# Designing a minibinder for a putative Se/S carrier protein

The target is a putative Se/S carrier protein-like domain-containing protein from Lentisphaerota, possibly just one domain of it.

Target sequence: MSNKILLTFNSTRDVILAEKECKKNGFECIAVPTPREYSSRCGIALEVPITLKEVVIELMKKTKRPFSYYLKN

Starting binder, 92 residues: EEYEDAQDLEEFAKLLLEEFDAEFEKVAKRASKENVDELYAIRDTFRSMARSFVRSMARSGPEDREEYQQTARNIRIAAKEIMEELVEKELQ

The site combines a target helix, where Ile16 lies among charged Arg13, Glu19 and Lys20, with a hydrophobic strand patch formed by target Ala31, Val32, Pro33 and Ile44. A target loop adds Arg36. The binder meets this surface with its helices 2 and 3.

All structures and outcomes here are computed, and none comes from a binding measurement. Each mutant is made from the best design so far, called the reference, and compared with it. Residues belong to the binder unless marked as the target's.

## Mutant 1

How do arginine in place of Glu38 and proline in place of Ile82 change affinity?

Result: They probably lower it greatly. In the reference, Glu38 forms a salt bridge with target Lys20, and Ile82 rests against target Arg13, Ile16 and Leu17. The mutant cannot be placed reliably. Arginine may repel the lysine, and proline may disrupt helix 3.

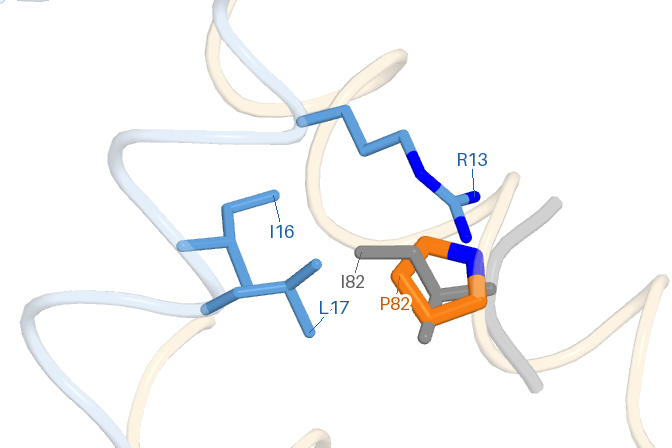
Proline (new, orange) in place of Ile82 (old, gray), overlaid on the reference pose beside target Arg13, Ile16 and Leu17 (blue). Here and below, any dashes link polar atoms that lie close in one sampled model; the description keeps to bonds found in a majority of the models.

## Mutant 2

What is the verdict on glutamate in place of Ile42 and glutamine in place of Thr71?

Result: Predicted to be detrimental. Both original residues only graze the target, whereas Glu42 pairs with target Lys20 and Gln71 reaches target Gly43 and Ile44. However, Ala41 and Thr45 lose target Lys20, and Thr45 also loses target Glu19. These losses along helix 2 may outweigh the gains.

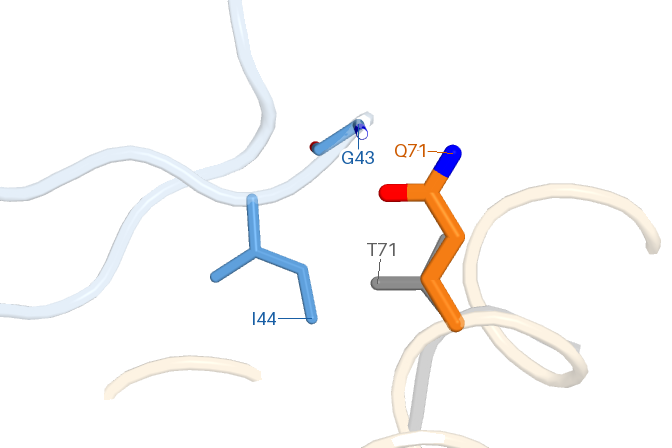
Glutamine in place of Thr71, with target Gly43 and Ile44.

## Mutant 3

Is a mutant with valine in place of Ala79 and leucine in place of Ile82 expected to keep, gain or lose binding?

Result: Likely to lose a great deal. Val79 makes fuller contact with target Ile16, but Leu82 gives up target Ile16 and Leu17, retaining only Arg13. Both mutations are hydrophobic, so shape seems to matter on this stretch of helix 3.

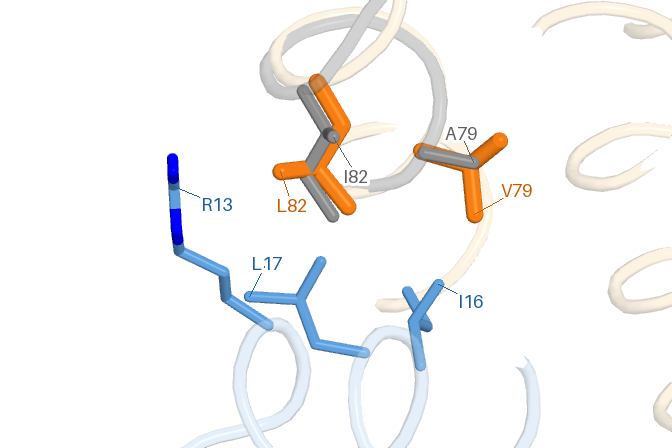
Valine in place of Ala79 and leucine in place of Ile82, with target Arg13, Ile16 and Leu17.

## Mutant 4

If we put arginine in place of Met49 and methionine in place of Ser56, do we lose affinity?

Result: Yes, predicted affinity falls sharply. Met49 nestles among target Val15, Ile16, Glu19 and Ala31, while Ser56 touches target Pro33. No dependable arrangement emerges for the mutant. Burying a charge at 49 may be costly despite the nearby glutamate, and methionine may crowd the strand.

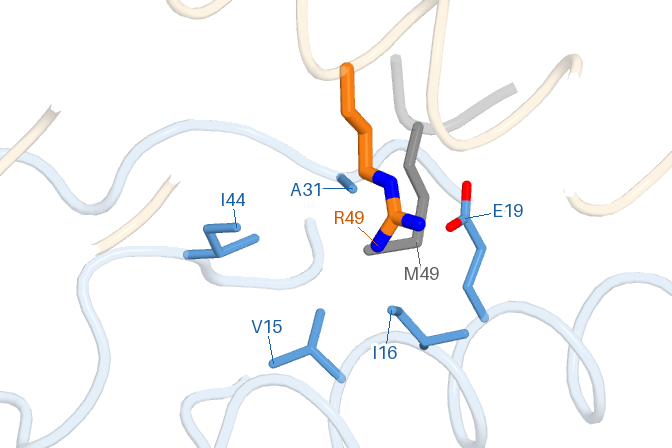
Arginine in place of Met49, with target Val15, Ile16, Glu19 and Ala31.

## Mutant 5

How do leucine in place of Met49 and glutamine in place of Asp64 change affinity?

Result: They probably leave it about unchanged. Leu49 keeps target Ile16 and Glu19 but loses Val15 and Ala31, and Gln64 drops the salt bridge to target Arg36. Ala41 leaves target Lys20, and Ser56 leaves target Pro33. In return, Ser52 and Ser56 hydrogen-bond to the backbone of target Ala31, a residue Phe53 now touches too. Gains and losses plausibly cancel, and the reference stays.

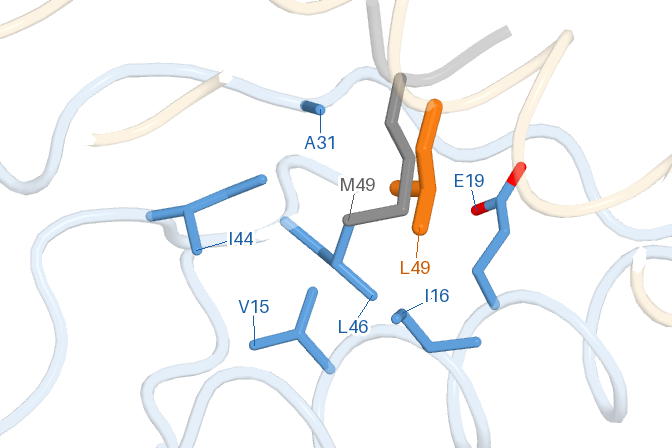
Leucine in place of Met49, with target Val15, Ile16, Glu19 and Ala31.

## Mutant 6

What is the verdict on lysine in place of Met49 and phenylalanine in place of Tyr68?

Result: Predicted to be strongly detrimental. The mutant's placement is too uncertain to reveal contacts. Lysine brings charge into methionine's largely hydrophobic surroundings, while phenylalanine removes the hydroxyl from a ring that lies against target Pro33. Either could be responsible.

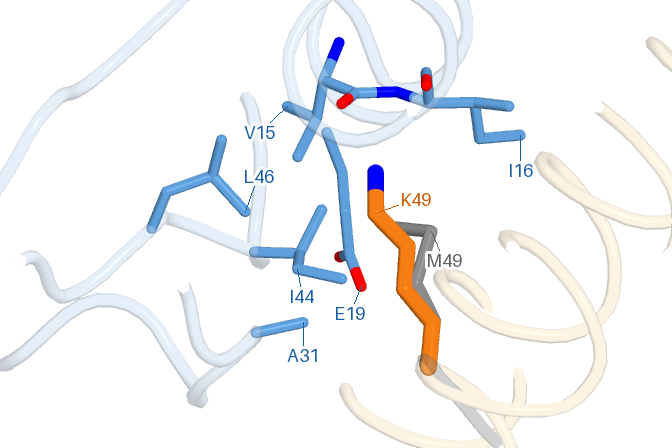
Lysine in place of Met49, overlaid on the reference pose beside target Val15, Ile16, Glu19 and Ala31.

## Mutant 7

Should binding hold, rise or fall with serine in place of Glu38 and valine in place of Ser52?

Result: Likely to fall. Ser38 cannot keep the salt bridge to target Lys20, and Thr45 loses that lysine too. Val52 sits against target Ala31, which serine only brushes, but this apparently does not compensate.

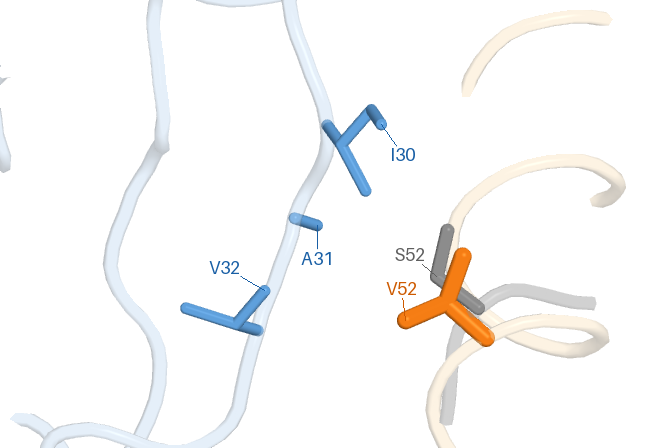
Valine in place of Ser52, with target Ile30, Ala31 and Val32.

## Mutant 8

If we put arginine in place of Tyr68 and valine in place of Ala78, do we lose affinity?

Result: Yes, modelled affinity drops steeply. Tyr68 covers target Pro33 and Ala78 fits against target Thr12, but the mutant has no trustworthy pose. Aromatic rings stack well on proline, so losing one may hurt, and branched valine may fit poorly in alanine's space.

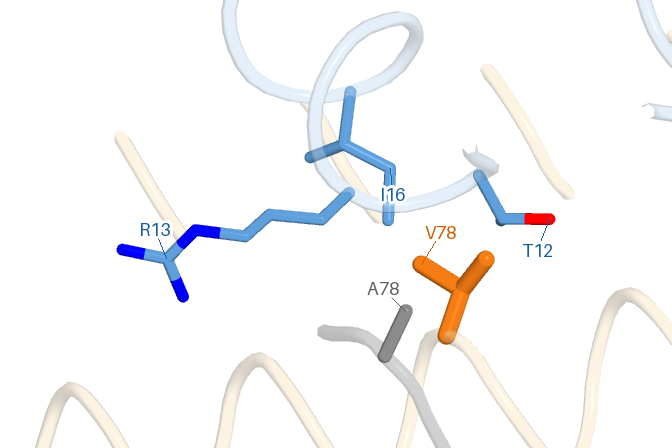
Valine in place of Ala78, overlaid on the reference pose beside target Thr12, Arg13 and Ile16.

## Mutant 9

How do glycine in place of Ala41 and arginine in place of Ile42 change affinity?

Result: They probably reduce it severely. Ala41 contacts target Lys20 and Ile42 skims it. Neither replacement holds a steady contact, and the binder adopts a different pose. Glycine may loosen helix 2, while arginine may repel the lysine.

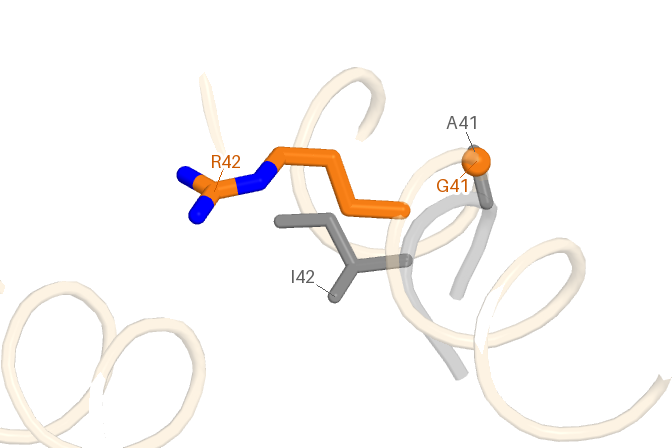
Glycine in place of Ala41 and arginine in place of Ile42, with the reference binder overlaid on the mutant's pose.

## Mutant 10

What is the verdict on phenylalanine in place of Tyr68 and threonine in place of Ile82?

Result: Predicted to be highly detrimental. No reliable complex is found. Smaller, polar threonine would probably cover target Ile16 and Leu17 less well. Yet Phe68 also appears in mutant 6, so the missing hydroxyl remains a suspect.

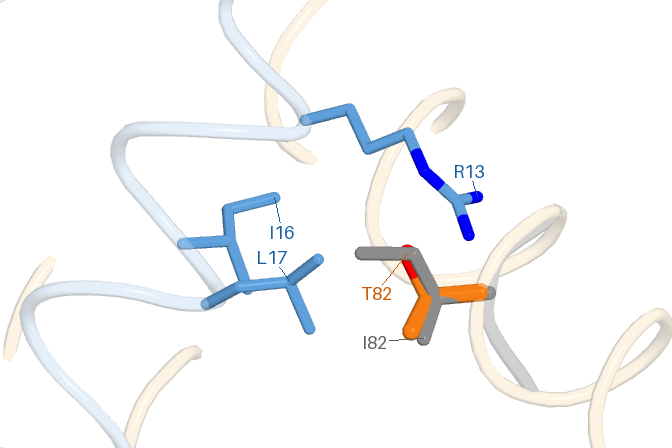
Threonine in place of Ile82, overlaid on the reference pose beside target Arg13, Ile16 and Leu17.

## Mutant 11

With aspartate in place of Thr45 and alanine in place of Ser56, is the mutant expected to keep, gain or lose binding?

Result: Likely to lose heavily. Thr45 fits among target Ile16, Glu19 and Lys20. Asp45 instead pairs with target Lys23 but puts negative charge near target Glu19, whose hydrogen bond with Ser48 disappears. Met49 loses target Val15 and Ala41 loses target Lys20, although Glu38 gains contact with that lysine. Ala56 preserves the contact with target Pro33, making repulsion at 45 the likelier, though unproven, cause.

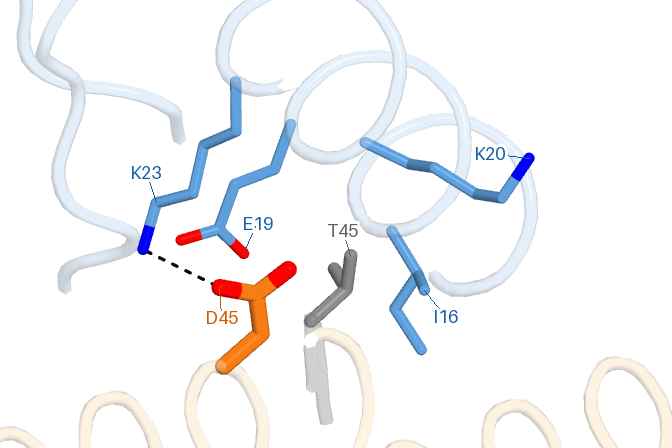
Aspartate in place of Thr45, with target Ile16, Glu19, Lys20 and Lys23.

## Mutant 12

If we put leucine in place of Met49 and isoleucine in place of Leu86, do we lose affinity?

Result: No, we are predicted to gain it, and both mutations enter the reference. Leu49 keeps target Val15, Ile16 and Glu19 but releases Ala31. Phe53 now touches that alanine, and Ser52 and Ser56 hydrogen-bond to its backbone, with Ser56 leaving target Pro33.

The same bonds appear in mutant 5, suggesting that shorter leucine lets helix 2 settle against the strand, this time with the Asp64 salt bridge intact. Position 86 has no steady target contact before or after, but could contribute indirectly.

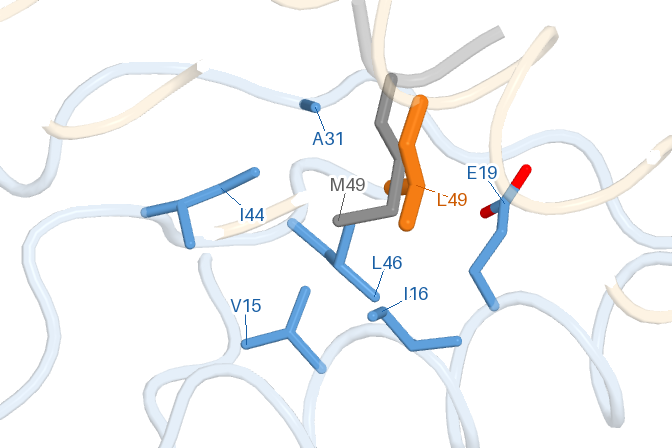
Leucine in place of Met49, with target Val15, Ile16, Glu19 and Ala31.

## Mutant 13

How do valine in place of Ser56 and aspartate in place of Glu67 change affinity?

Result: They probably lower it greatly. Val56 touches target Pro33 instead of Val32 and has no hydroxyl to bond with target Ala31. The Ser52 bond and Phe53 contact to that alanine also vanish, as does the Ser48 contact with target Lys23. Asp67 loses the salt bridge to target Arg36, perhaps for lack of reach.

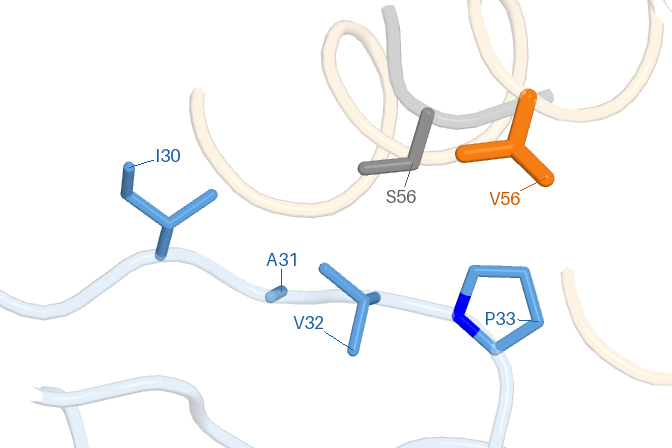
Valine in place of Ser56, with target Ala31, Val32 and Pro33.

## Mutant 14

What is the verdict on arginine in place of Ser56 and phenylalanine in place of Asn74?

Result: Predicted to be very detrimental. Ser56 lies snugly against target Ala31 and Val32, while Asn74 just reaches target Thr12. The mutant's position is unresolved, but it lacks the serine hydroxyl, and either bulky replacement might prevent close approach.

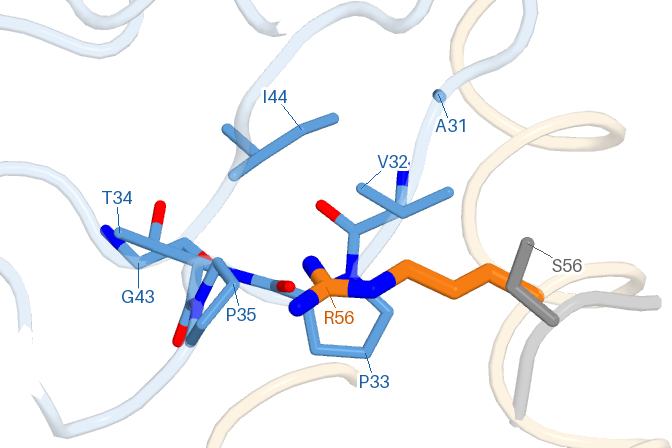
Arginine in place of Ser56, overlaid on the reference pose beside target Ala31, Val32 and Pro33.

## Mutant 15

Should binding hold, rise or fall with glutamate in place of Ile42 and arginine in place of Ala79?

Result: Likely to fall a long way. In the current reference, Ile42 leans on target Lys20 and Ala79 lightly touches target Ile16. The mutant yields no convincing pose. A large charged residue may suit that isoleucine poorly, though Glu42, shared with mutant 2, may also contribute.

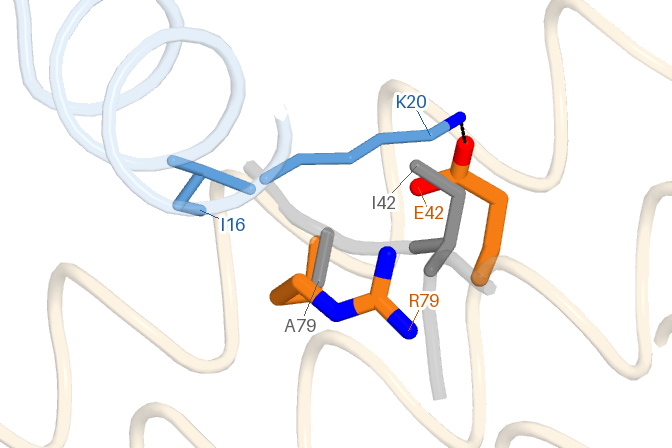
Glutamate in place of Ile42 and arginine in place of Ala79, with target Ile16 and Lys20.

## Mutant 16

If we put phenylalanine in place of Ile82 and alanine in place of Glu85, do we lose affinity?

Result: Yes, predicted affinity falls. Phe82 retains the contacts with target Arg13, Ile16 and Leu17, but Ala85 loses the salt bridge to target Arg13. The missing charge pair is the simplest explanation, although the ring could also fit less well.

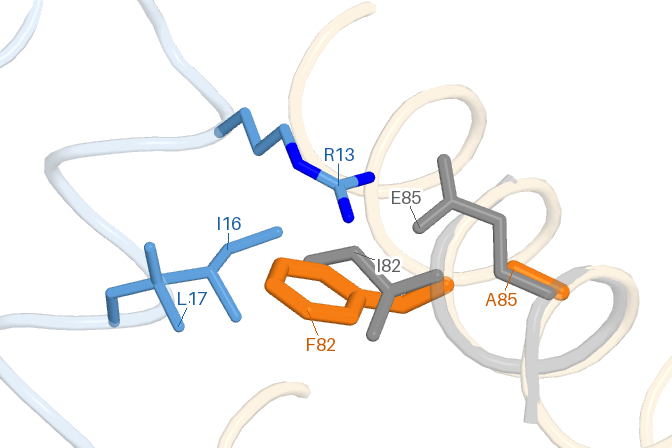
Phenylalanine in place of Ile82 and alanine in place of Glu85, with target Arg13, Ile16 and Leu17.

## Mutant 17

How do threonine in place of Ser52 and lysine in place of Ala78 change affinity?

Result: They probably cut it sharply. Ser52 bonds to target Ala31 and Ala78 abuts target Thr12, while the mutant's contacts cannot be assigned with confidence. Threonine keeps a hydroxyl but adds a methyl group, and lysine adds length and charge, so crowding is plausible at either spot.

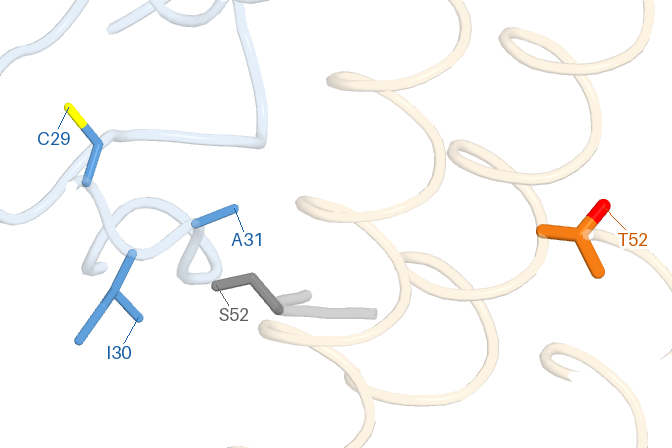
Threonine in place of Ser52, overlaid on the reference pose beside target Cys29, Ile30 and Ala31.

## Mutant 18

What is the verdict on leucine in place of Ile75 and aspartate in place of Glu85?

Result: Predicted to be beneficial, and both mutations join the reference. Leu75 touches target Thr12, Ile16 and Ile44 just as isoleucine does, and Asp85 keeps the salt bridge to target Arg13. These unchanged contacts do not explain the gain. Leucine's greater preference for helices is one possibility.

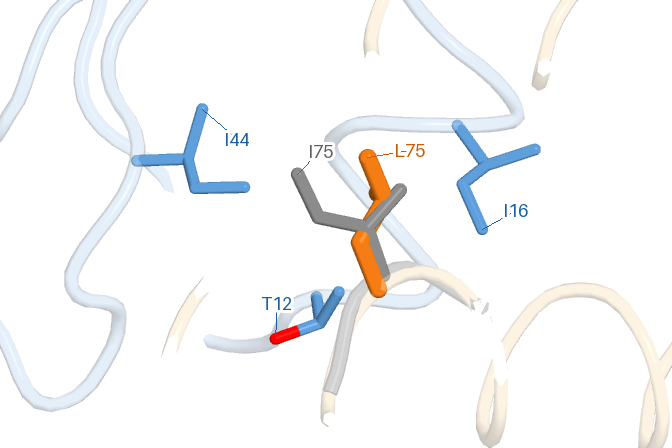
Leucine in place of Ile75, with target Thr12, Ile16 and Ile44.

## Mutant 19

With asparagine in place of Ser52 and leucine in place of Asp64, is the mutant expected to keep, gain or lose binding?

Result: Likely to lose binding. Asn52 touches target Ile30 and Ala31 without serine's hydrogen bond to the backbone, and Phe53 slips off target Ala31. Uncharged Leu64 gives up the salt bridge to target Arg36. Both polar losses may matter.

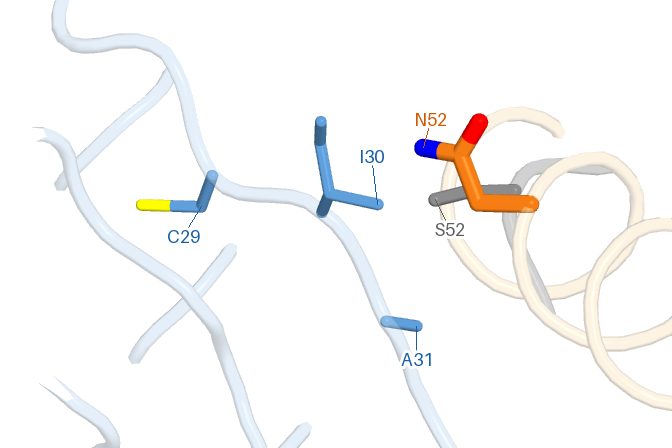
Asparagine in place of Ser52, with target Cys29, Ile30 and Ala31.

## What this target wants

The best design is mutant 18, which carries Leu49, Leu75, Asp85 and Ile86. It has a confidently modelled interface and is predicted to bind far better than the start.

Final sequence: EEYEDAQDLEEFAKLLLEEFDAEFEKVAKRASKENVDELYAIRDTFRSLARSFVRSMARSGPEDREEYQQTARNLRIAAKEIMEDIVEKELQ

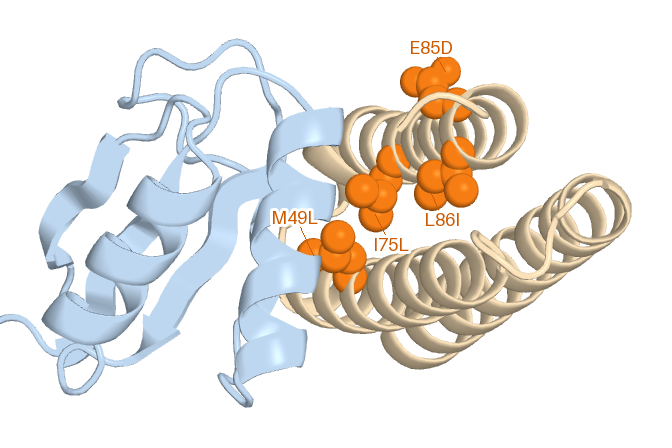
The final complex, with the target pale blue, the binder pale orange and side chains that differ from the start as orange spheres.

The predictions favor a hydrophobic centre, with Leu49, Leu75 and Ile82 around target Ile16, and aromatic Phe53 and Tyr68 against target Pro33. Beside it, they favor small serines at 52 and 56 that hydrogen-bond to the backbone of target Ala31. Uncharged Ile42, Thr45 and Ser48 suit the stretch around target Glu19 and Lys20. At the edges, acids at 64 and 67 pair with target Arg36, and another at 85 pairs with target Arg13.

Because the mutations come in pairs, individual preferences remain inferences. With that caution, the predictions favor avoiding positive charge at 49, negative charge at 45, either charge at 42, larger residues at 52, 56, 78 and 79, proline or glycine within the contacting helices, and loss of the salt bridges to the target's arginines.